# Tuning a minibinder against HspR

Target, the putative heat shock protein HspR from Microbacterium oxydans: MDSSAHTRPVYTMSIAAELLNLPPATLRLYERKGLIDPARTEGGTRRYSAEDIDRMRRIAELQTDGVNLTGIGHVMGLQDENAELRASLDRHEPR

Starting binder, 65 residues: SETPEERAVRYFRKNGISIDDLREVIASTPDEELDVALYARFGESADPDEFDQAIDEFEEAERAR

Backbone model:
């Protein structure tokens, strides 16, 4: 299995919105706020990766918890940083 | 060759969407509410992928003025 498949931008907006059970307008808002940055085809159409979808699912969960989008950006940045630090620690503790 | 804005306008006209109404919504709606307002007013039945691209191209031109 290609480990980069999770980051490959293959989903259209209509499919991504359906998978997330979110309105397309919500996906646009997330992008407008800089929380995701989906790829574009040569013709300018958005394509989302599985990673993008996972990120949007996390955003929606935080919104349900009452966090505004600015705060969500900070939370997700810290979550990403925490995950990288934990992965780095695992690489330096071979077992 | 057609600019992105011209392409968007052609799309909206083909689909019966008023350019003047679009401009008014963009000008009068806060950014946090804009996408919901655009989809609610103009895009409820549209193919999200086509409508989305046209709105991007049109909004970018409007904001650059």
């Amino acid at each position: 299995m290609d480990s980069s498949a999770h980051t490959r931008p293959v989903y259209t907006m209509s499919i991504a919105a359906e998978l997330l059970n979110l309105p397309p307008a919500t996906l646009r808002l997330y992008e407008r706020k800089g929380l995701i940055d989906p790829a574009r085809t040569e013709g300018g159409t958005r394509r989302y990766s599985a990673e993008d979808i996972d990120r949007m699912r996390r955003i929606a969960e935080l919104q349900t918890d009452g966090v505004n989008l600015t705060g969500i950006g900070h939370v997700m940045g810290l979550q990403d940083e925490n995950a990288e630090l934990r992965a780095s620690l695992d690489r330096h503790e071979p077992r | 060759s057609e600019t992105p804005e011209e392409r968007a306008v052609r799309y909206f006209r083909k689909n019966g969407i008023s350019i003047d109404d679009l401009r008014e919504v963009i000008a009068s709606t806060p950014d946090e509410e804009l996408d919901v307002a655009l989809y609610a007013r103009f895009g409820e039945s549209a193919d999200p992928d086509e409508f989305d691209q046209a709105i991007d191209e049109f909004e970018e031109a409007e904001r650059a003025r």

The target site combines basic residues (R28, R32, K33, R40, R46), nonpolar ones (M13, P24, A25, L29, L69) and polar groups around T12, S14 and G43 to T45. The binder faces it with helices 3 and 4.

All structures and effects on binding here are computed rather than measured. Each design mutates the baseline, the best binder so far.

## Design 1

Q: Binder E32 grazes target L29 and K33, while binder P48 rests against target S14 and P24. Is E32->R + P48->R an upgrade?

A: No, a large predicted downgrade. No reliable binding pose emerges. Two added positive charges probably suit this basic site poorly, though their effects cannot be separated.

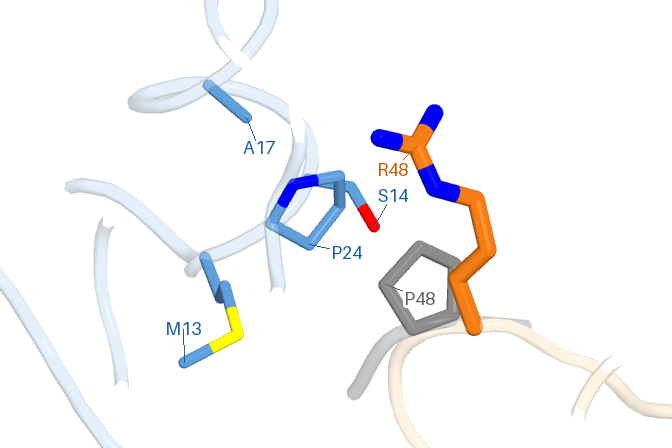
P48->R beside target M13, S14 and P24, with the old side chain gray, the new one orange and target residues blue. Throughout, dashed lines are the polar contacts of just the one model drawn; some don't hold up in repeat predictions, and the text doesn't count them.

## Design 2

Q: Binder I55, in helix 4, only brushes target R28. Should I55->Y be avoided?

A: Yes, predicted binding drops. The binder's placement becomes uncertain, perhaps because a bulky aromatic ring fits badly beside that arginine.

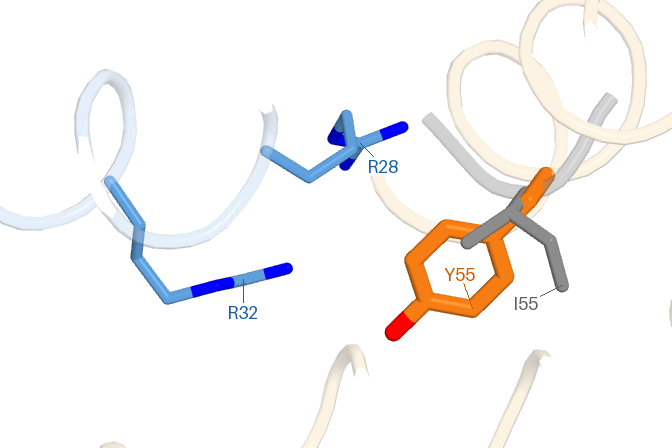
I55->Y near target R28 and R32.

## Design 3

Q: In helix 3, binder D35 touches target A25 and forms salt bridges with R28 and R32. Binder Y39 lies against target P24, A25 and R28. Up, down, or flat: how does D35->H + Y39->H affect binding?

A: Sharply down in the prediction, with no dependable pose. Histidine is mostly neutral and smaller than tyrosine, so charge pairing, packing or both may suffer.

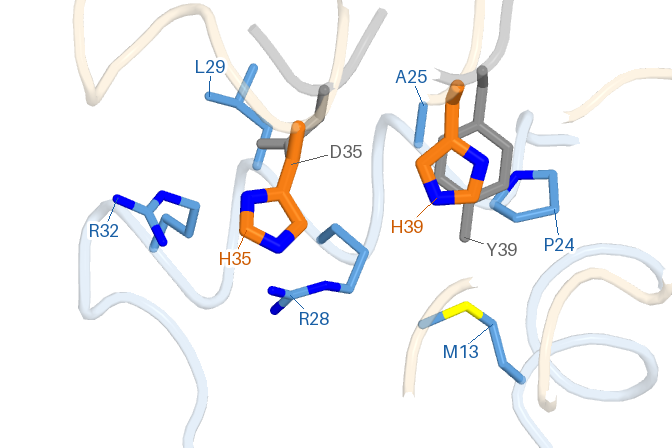
D35->H + Y39->H with target P24, A25, R28 and R32.

## Design 4

Q: Binder I55 still has only glancing contact with target R28. In what direction, if any, would I55->Q move binding?

A: Upward, as modelled, and this becomes the baseline. Q55 packs against target R28, although binder D35 loses its packing with target A25, and binder Y39 with target R28. A flexible, neutral amide may suit the arginine's surroundings better than a branched hydrocarbon or a large ring.

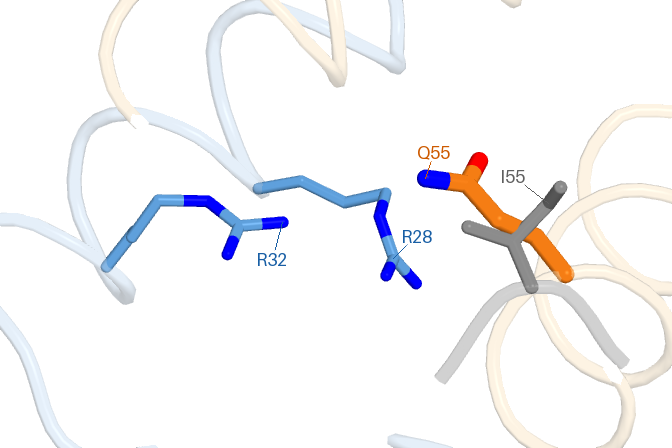
I55->Q beside target R28 and R32.

## Design 5

Q: In helix 4, binder D49 hydrogen-bonds to the backbone of target M13 and S14 and to the S14 side chain. Binder D56 forms salt bridges with target R28, R40 and R46. Is D49->H + D56->W an upgrade?

A: No, a severe computed downgrade. No convincing complex forms, plausibly because neither ring can replace a compact carboxylate in these polar networks.

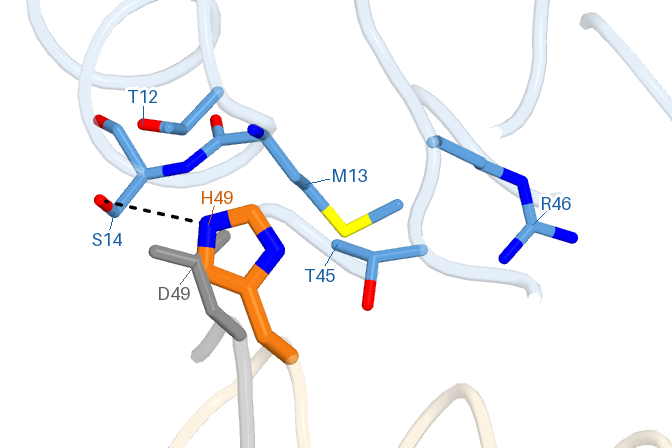
D49->H among target T12, M13, S14, T45 and R46.

## Design 6

Q: Binder E44 sits in a loop and has no lasting contact with the target. Should E44->P be avoided?

A: Not necessarily; it is predicted to be about neutral, and the baseline keeps E44. P44 also stays clear of the target, which may explain the tolerance. Salt bridges from binder E32 to target K33 and binder E59 to target R28 disappear at little apparent cost.

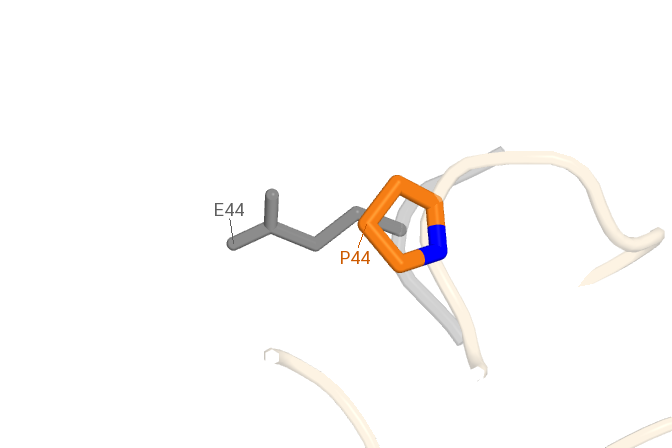
E44->P, with no target residue near enough to draw.

## Design 7

Q: Binder Q55 leans on target R28. Up, down, or flat: how does Q55->E affect binding?

A: Down, by prediction, and the pose is unresolved. An acid beside arginine looks attractive, but binder D52, D56 and E59 already line this helix face, and another negative charge may crowd them.

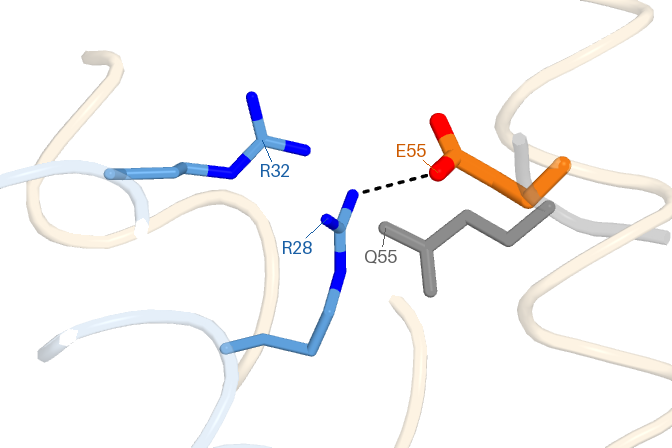
Q55->E near target R28 and R32.

## Design 8

Q: In this baseline, binder E32 forms a salt bridge with target K33, and binder D56 pairs with target R28, R40 and R46. Which way, if any, would E32->P + D56->P move binding?

A: Steeply downward in the model, leaving no trustworthy pose. Both acids are gone, and proline, which lacks a backbone NH, may also distort helices 3 and 4.

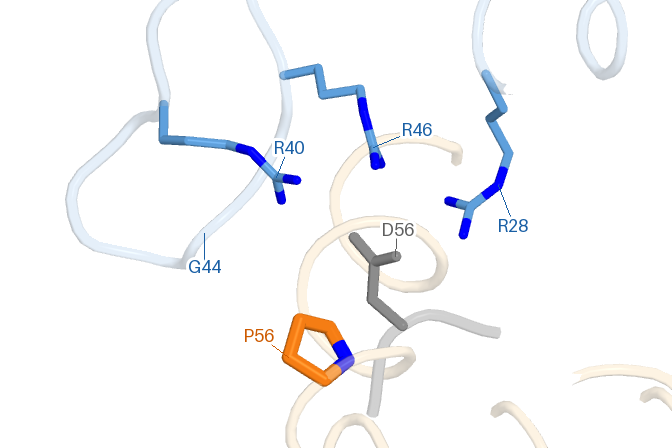
D56->P overlaid on the earlier design's pose, with target R28, R40 and R46.

## Design 9

Q: Binder V36, in helix 3, skims target A25. Binder E59, in helix 4, forms salt bridges with target R28 and R32. Is V36->L + E59->T an upgrade?

A: No, a predicted downgrade. L36 gains packing against target A25 and T26, but T59 makes no stable contact. The lost charge pairing probably outweighs the added packing, though neither mutation is tested alone.

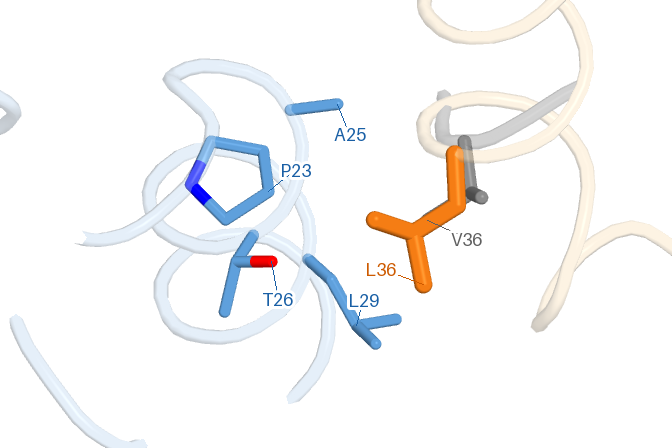
V36->L with target P23, A25, T26 and L29.

## Design 10

Q: Binder Y39 covers target P24 and A25. Should Y39->L be avoided?

A: Yes, computed binding falls heavily, and the binder cannot be placed with confidence. Leucine is hydrophobic too, so this patch may need the reach and flat face of tyrosine, whose ring is well suited to packing against proline.

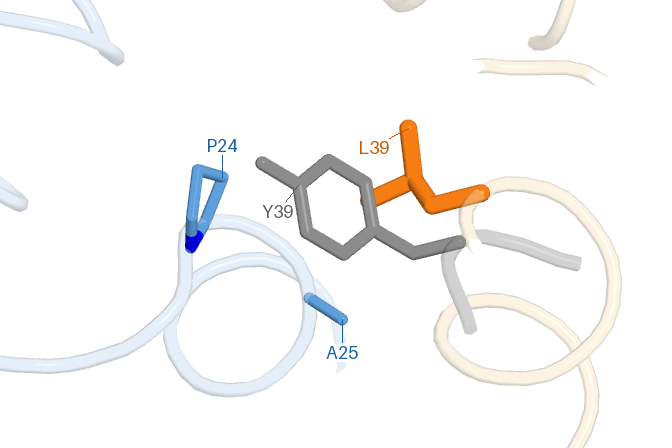
Y39->L beside target P24 and A25.

## Design 11

Q: Binder D52, in helix 4, contacts target M13 and forms salt bridges with R28 and R46. Up, down, or flat: how does D52->T affect binding?

A: Strongly up in the prediction, so T52 joins Q55 in the baseline. T52 packs against target M13 and R28 and hydrogen-bonds to R46. Binder P48 and D49 gain packing with target M13, and binder Q53 with target G44. Meanwhile, binder E32 loses its bridge to target K33, and binder Q55 its packing with target R28.

Threonine offers both a methyl group and a hydroxyl, which may let helix 4 sit more snugly on this partly nonpolar patch.

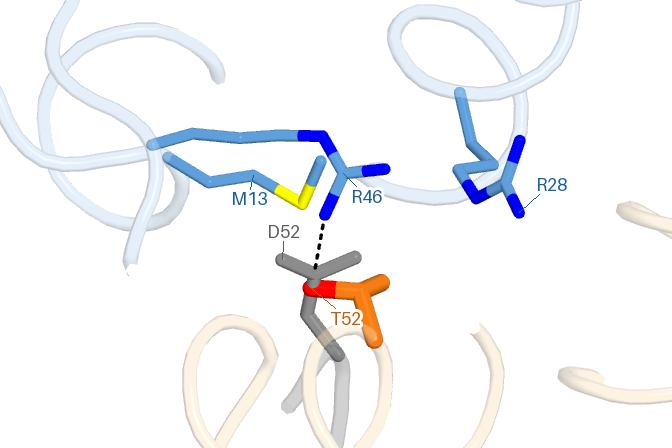
D52->T among target M13, R28 and R46.

## Design 12

Q: Binder D49 packs against target M13 and hydrogen-bonds to M13 and S14, while binder E59 pairs with target R28 and R32. In what direction, if any, would D49->N + E59->K move binding?

A: Far downward, as computed, with no credible pose. Asparagine keeps aspartate's size but accepts hydrogen bonds less strongly, and lysine would face like charges. Either could be responsible.

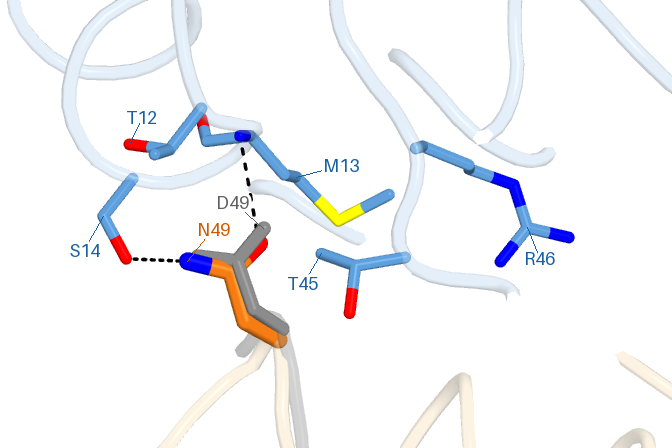
D49->N near target T12, M13, S14, T45 and R46.

## Design 13

Q: Binder D49 engages the backbone of target M13 and S14, along with the S14 hydroxyl. Is D49->W alone an upgrade?

A: No, a major predicted downgrade. The model finds no settled complex. Tryptophan cannot accept hydrogen bonds as aspartate does and is probably too large to sit so near the target backbone.

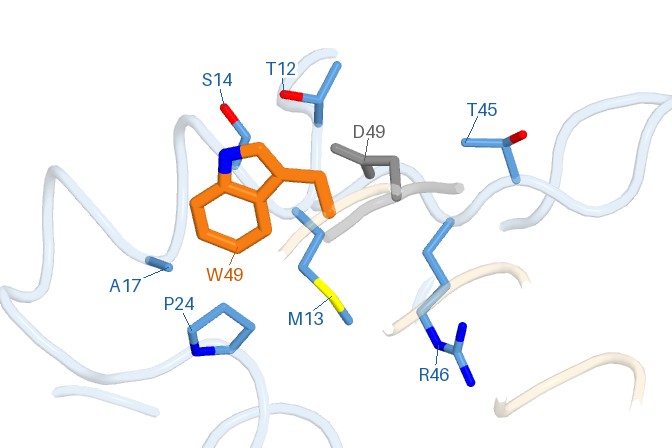
D49->W with target M13, S14, P24 and T45.

## Design 14

Q: Binder D35 forms salt bridges with target R28 and R32. Binder T52 touches target M13 and R28 and hydrogen-bonds to R46. Should D35->I + T52->D be avoided?

A: Yes, expected binding plunges and the pose becomes uncertain. T52->D undoes a large gain, yet earlier baselines dock with D52, so losing the charge at binder position 35 probably adds to the damage.

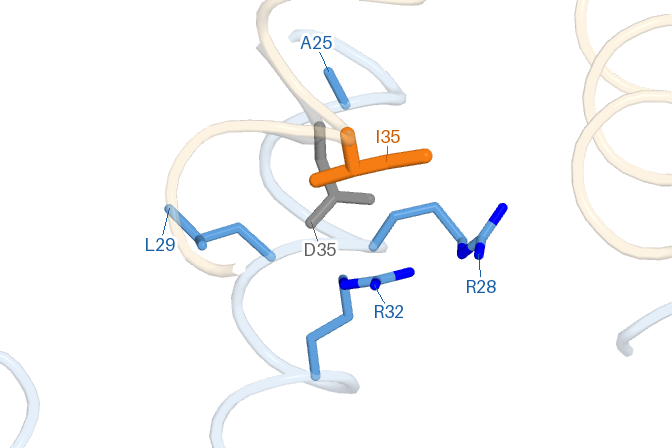
D35->I beside target A25, R28, L29 and R32.

## Design 15

Q: Binder D56 pairs with the target's cluster of R28, R40 and R46. Up, down, or flat: how does D56->Y affect binding?

A: Down by a wide predicted margin, with no reliable placement. This single mutation suggests that the clustered arginines need a compact counter-charge, which an aromatic ring cannot supply.

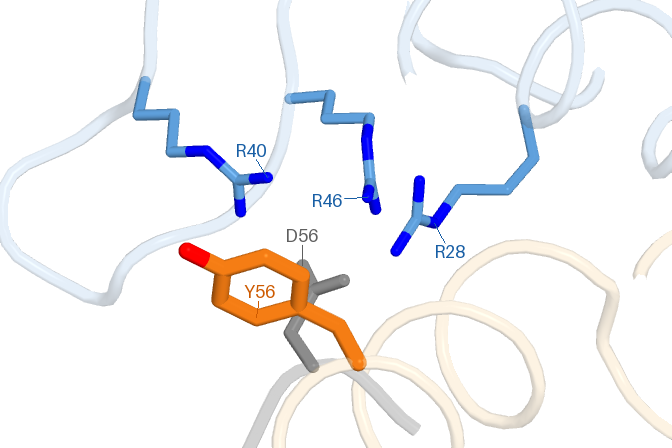
D56->Y among target R28, R40 and R46.

## Design 16

Q: In helix 3, binder E32 now only grazes target L29 and K33, and binder V36 brushes target A25. Which way, if any, would E32->I + V36->A move binding?

A: Upward in the model, and both mutations enter the baseline. I32 lightly touches target L29, K33 and L69, while A36 still just reaches target A25. Binder D35 regains packing with target A25, and binder D49 adds packing with target T12 and T45. A nonpolar residue near the leucines and a smaller one nearby may let the binder settle closer, but neither mutation can be credited alone.

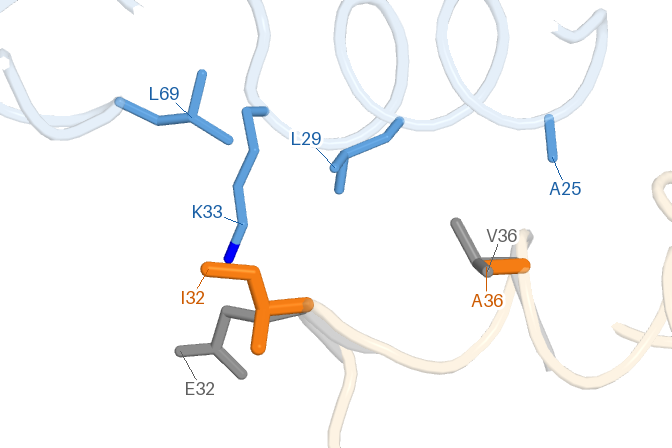
E32->I + V36->A with target A25, L29, K33 and L69.

## Design 17

Q: Binder D49 now nestles against target T12, M13 and T45, keeping its hydrogen bonds to M13 and S14. Is D49->W an upgrade in this setting?

A: No, it is again a large predicted downgrade without a dependable pose. The helix 3 mutations apparently do nothing to relax the need for a small hydrogen-bond acceptor here.

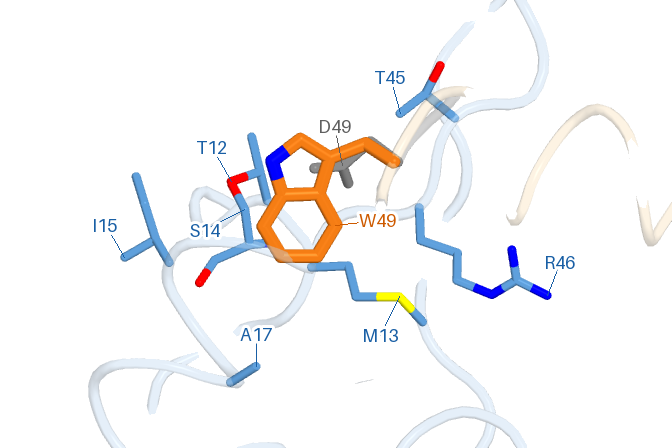
D49->W overlaid on the earlier design's pose, with target T12, M13, S14 and T45.

## The best design

Design 16 carries E32->I + V36->A + D52->T + I55->Q. Its interface is confidently modelled, and it is predicted to bind far better than the starting binder.

Its sequence: SETPEERAVRYFRKNGISIDDLREVIASTPDIELDAALYARFGESADPDEFTQAQDEFEEAERAR

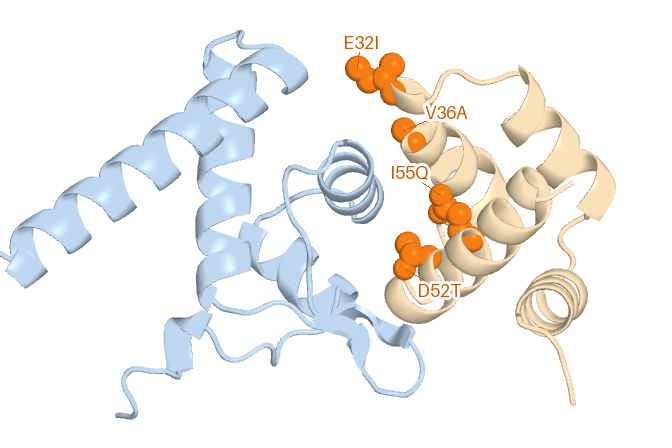
The final complex, with the target pale blue, the binder pale orange and side chains that differ from the start as orange spheres.

## What this target wants

The predictions favor acids at specific binder positions: D35 and E59 facing target R28 and R32, D56 amid target R28, R40 and R46, and D49 against the backbone of target M13 and S14. Single mutations support D49 and D56, whereas the evidence for D35 and E59 comes from paired ones.

Around these, the favored interface keeps aromatic Y39 over target P24 and A25, compact P48 against target M13, S14 and P24, and polar Q53 hydrogen-bonded to target G43 and T45. Despite the nearby arginines, neutral threonine at binder position 52 and glutamine at 55 are preferred to acids. Nonpolar I32 and small A36 are favored as a pair.

The predictions argue against bulky rings at binder positions 49, 55 and 56, and against leucine at 39. Less directly, they also discourage added positive charge and new prolines in the interface helices.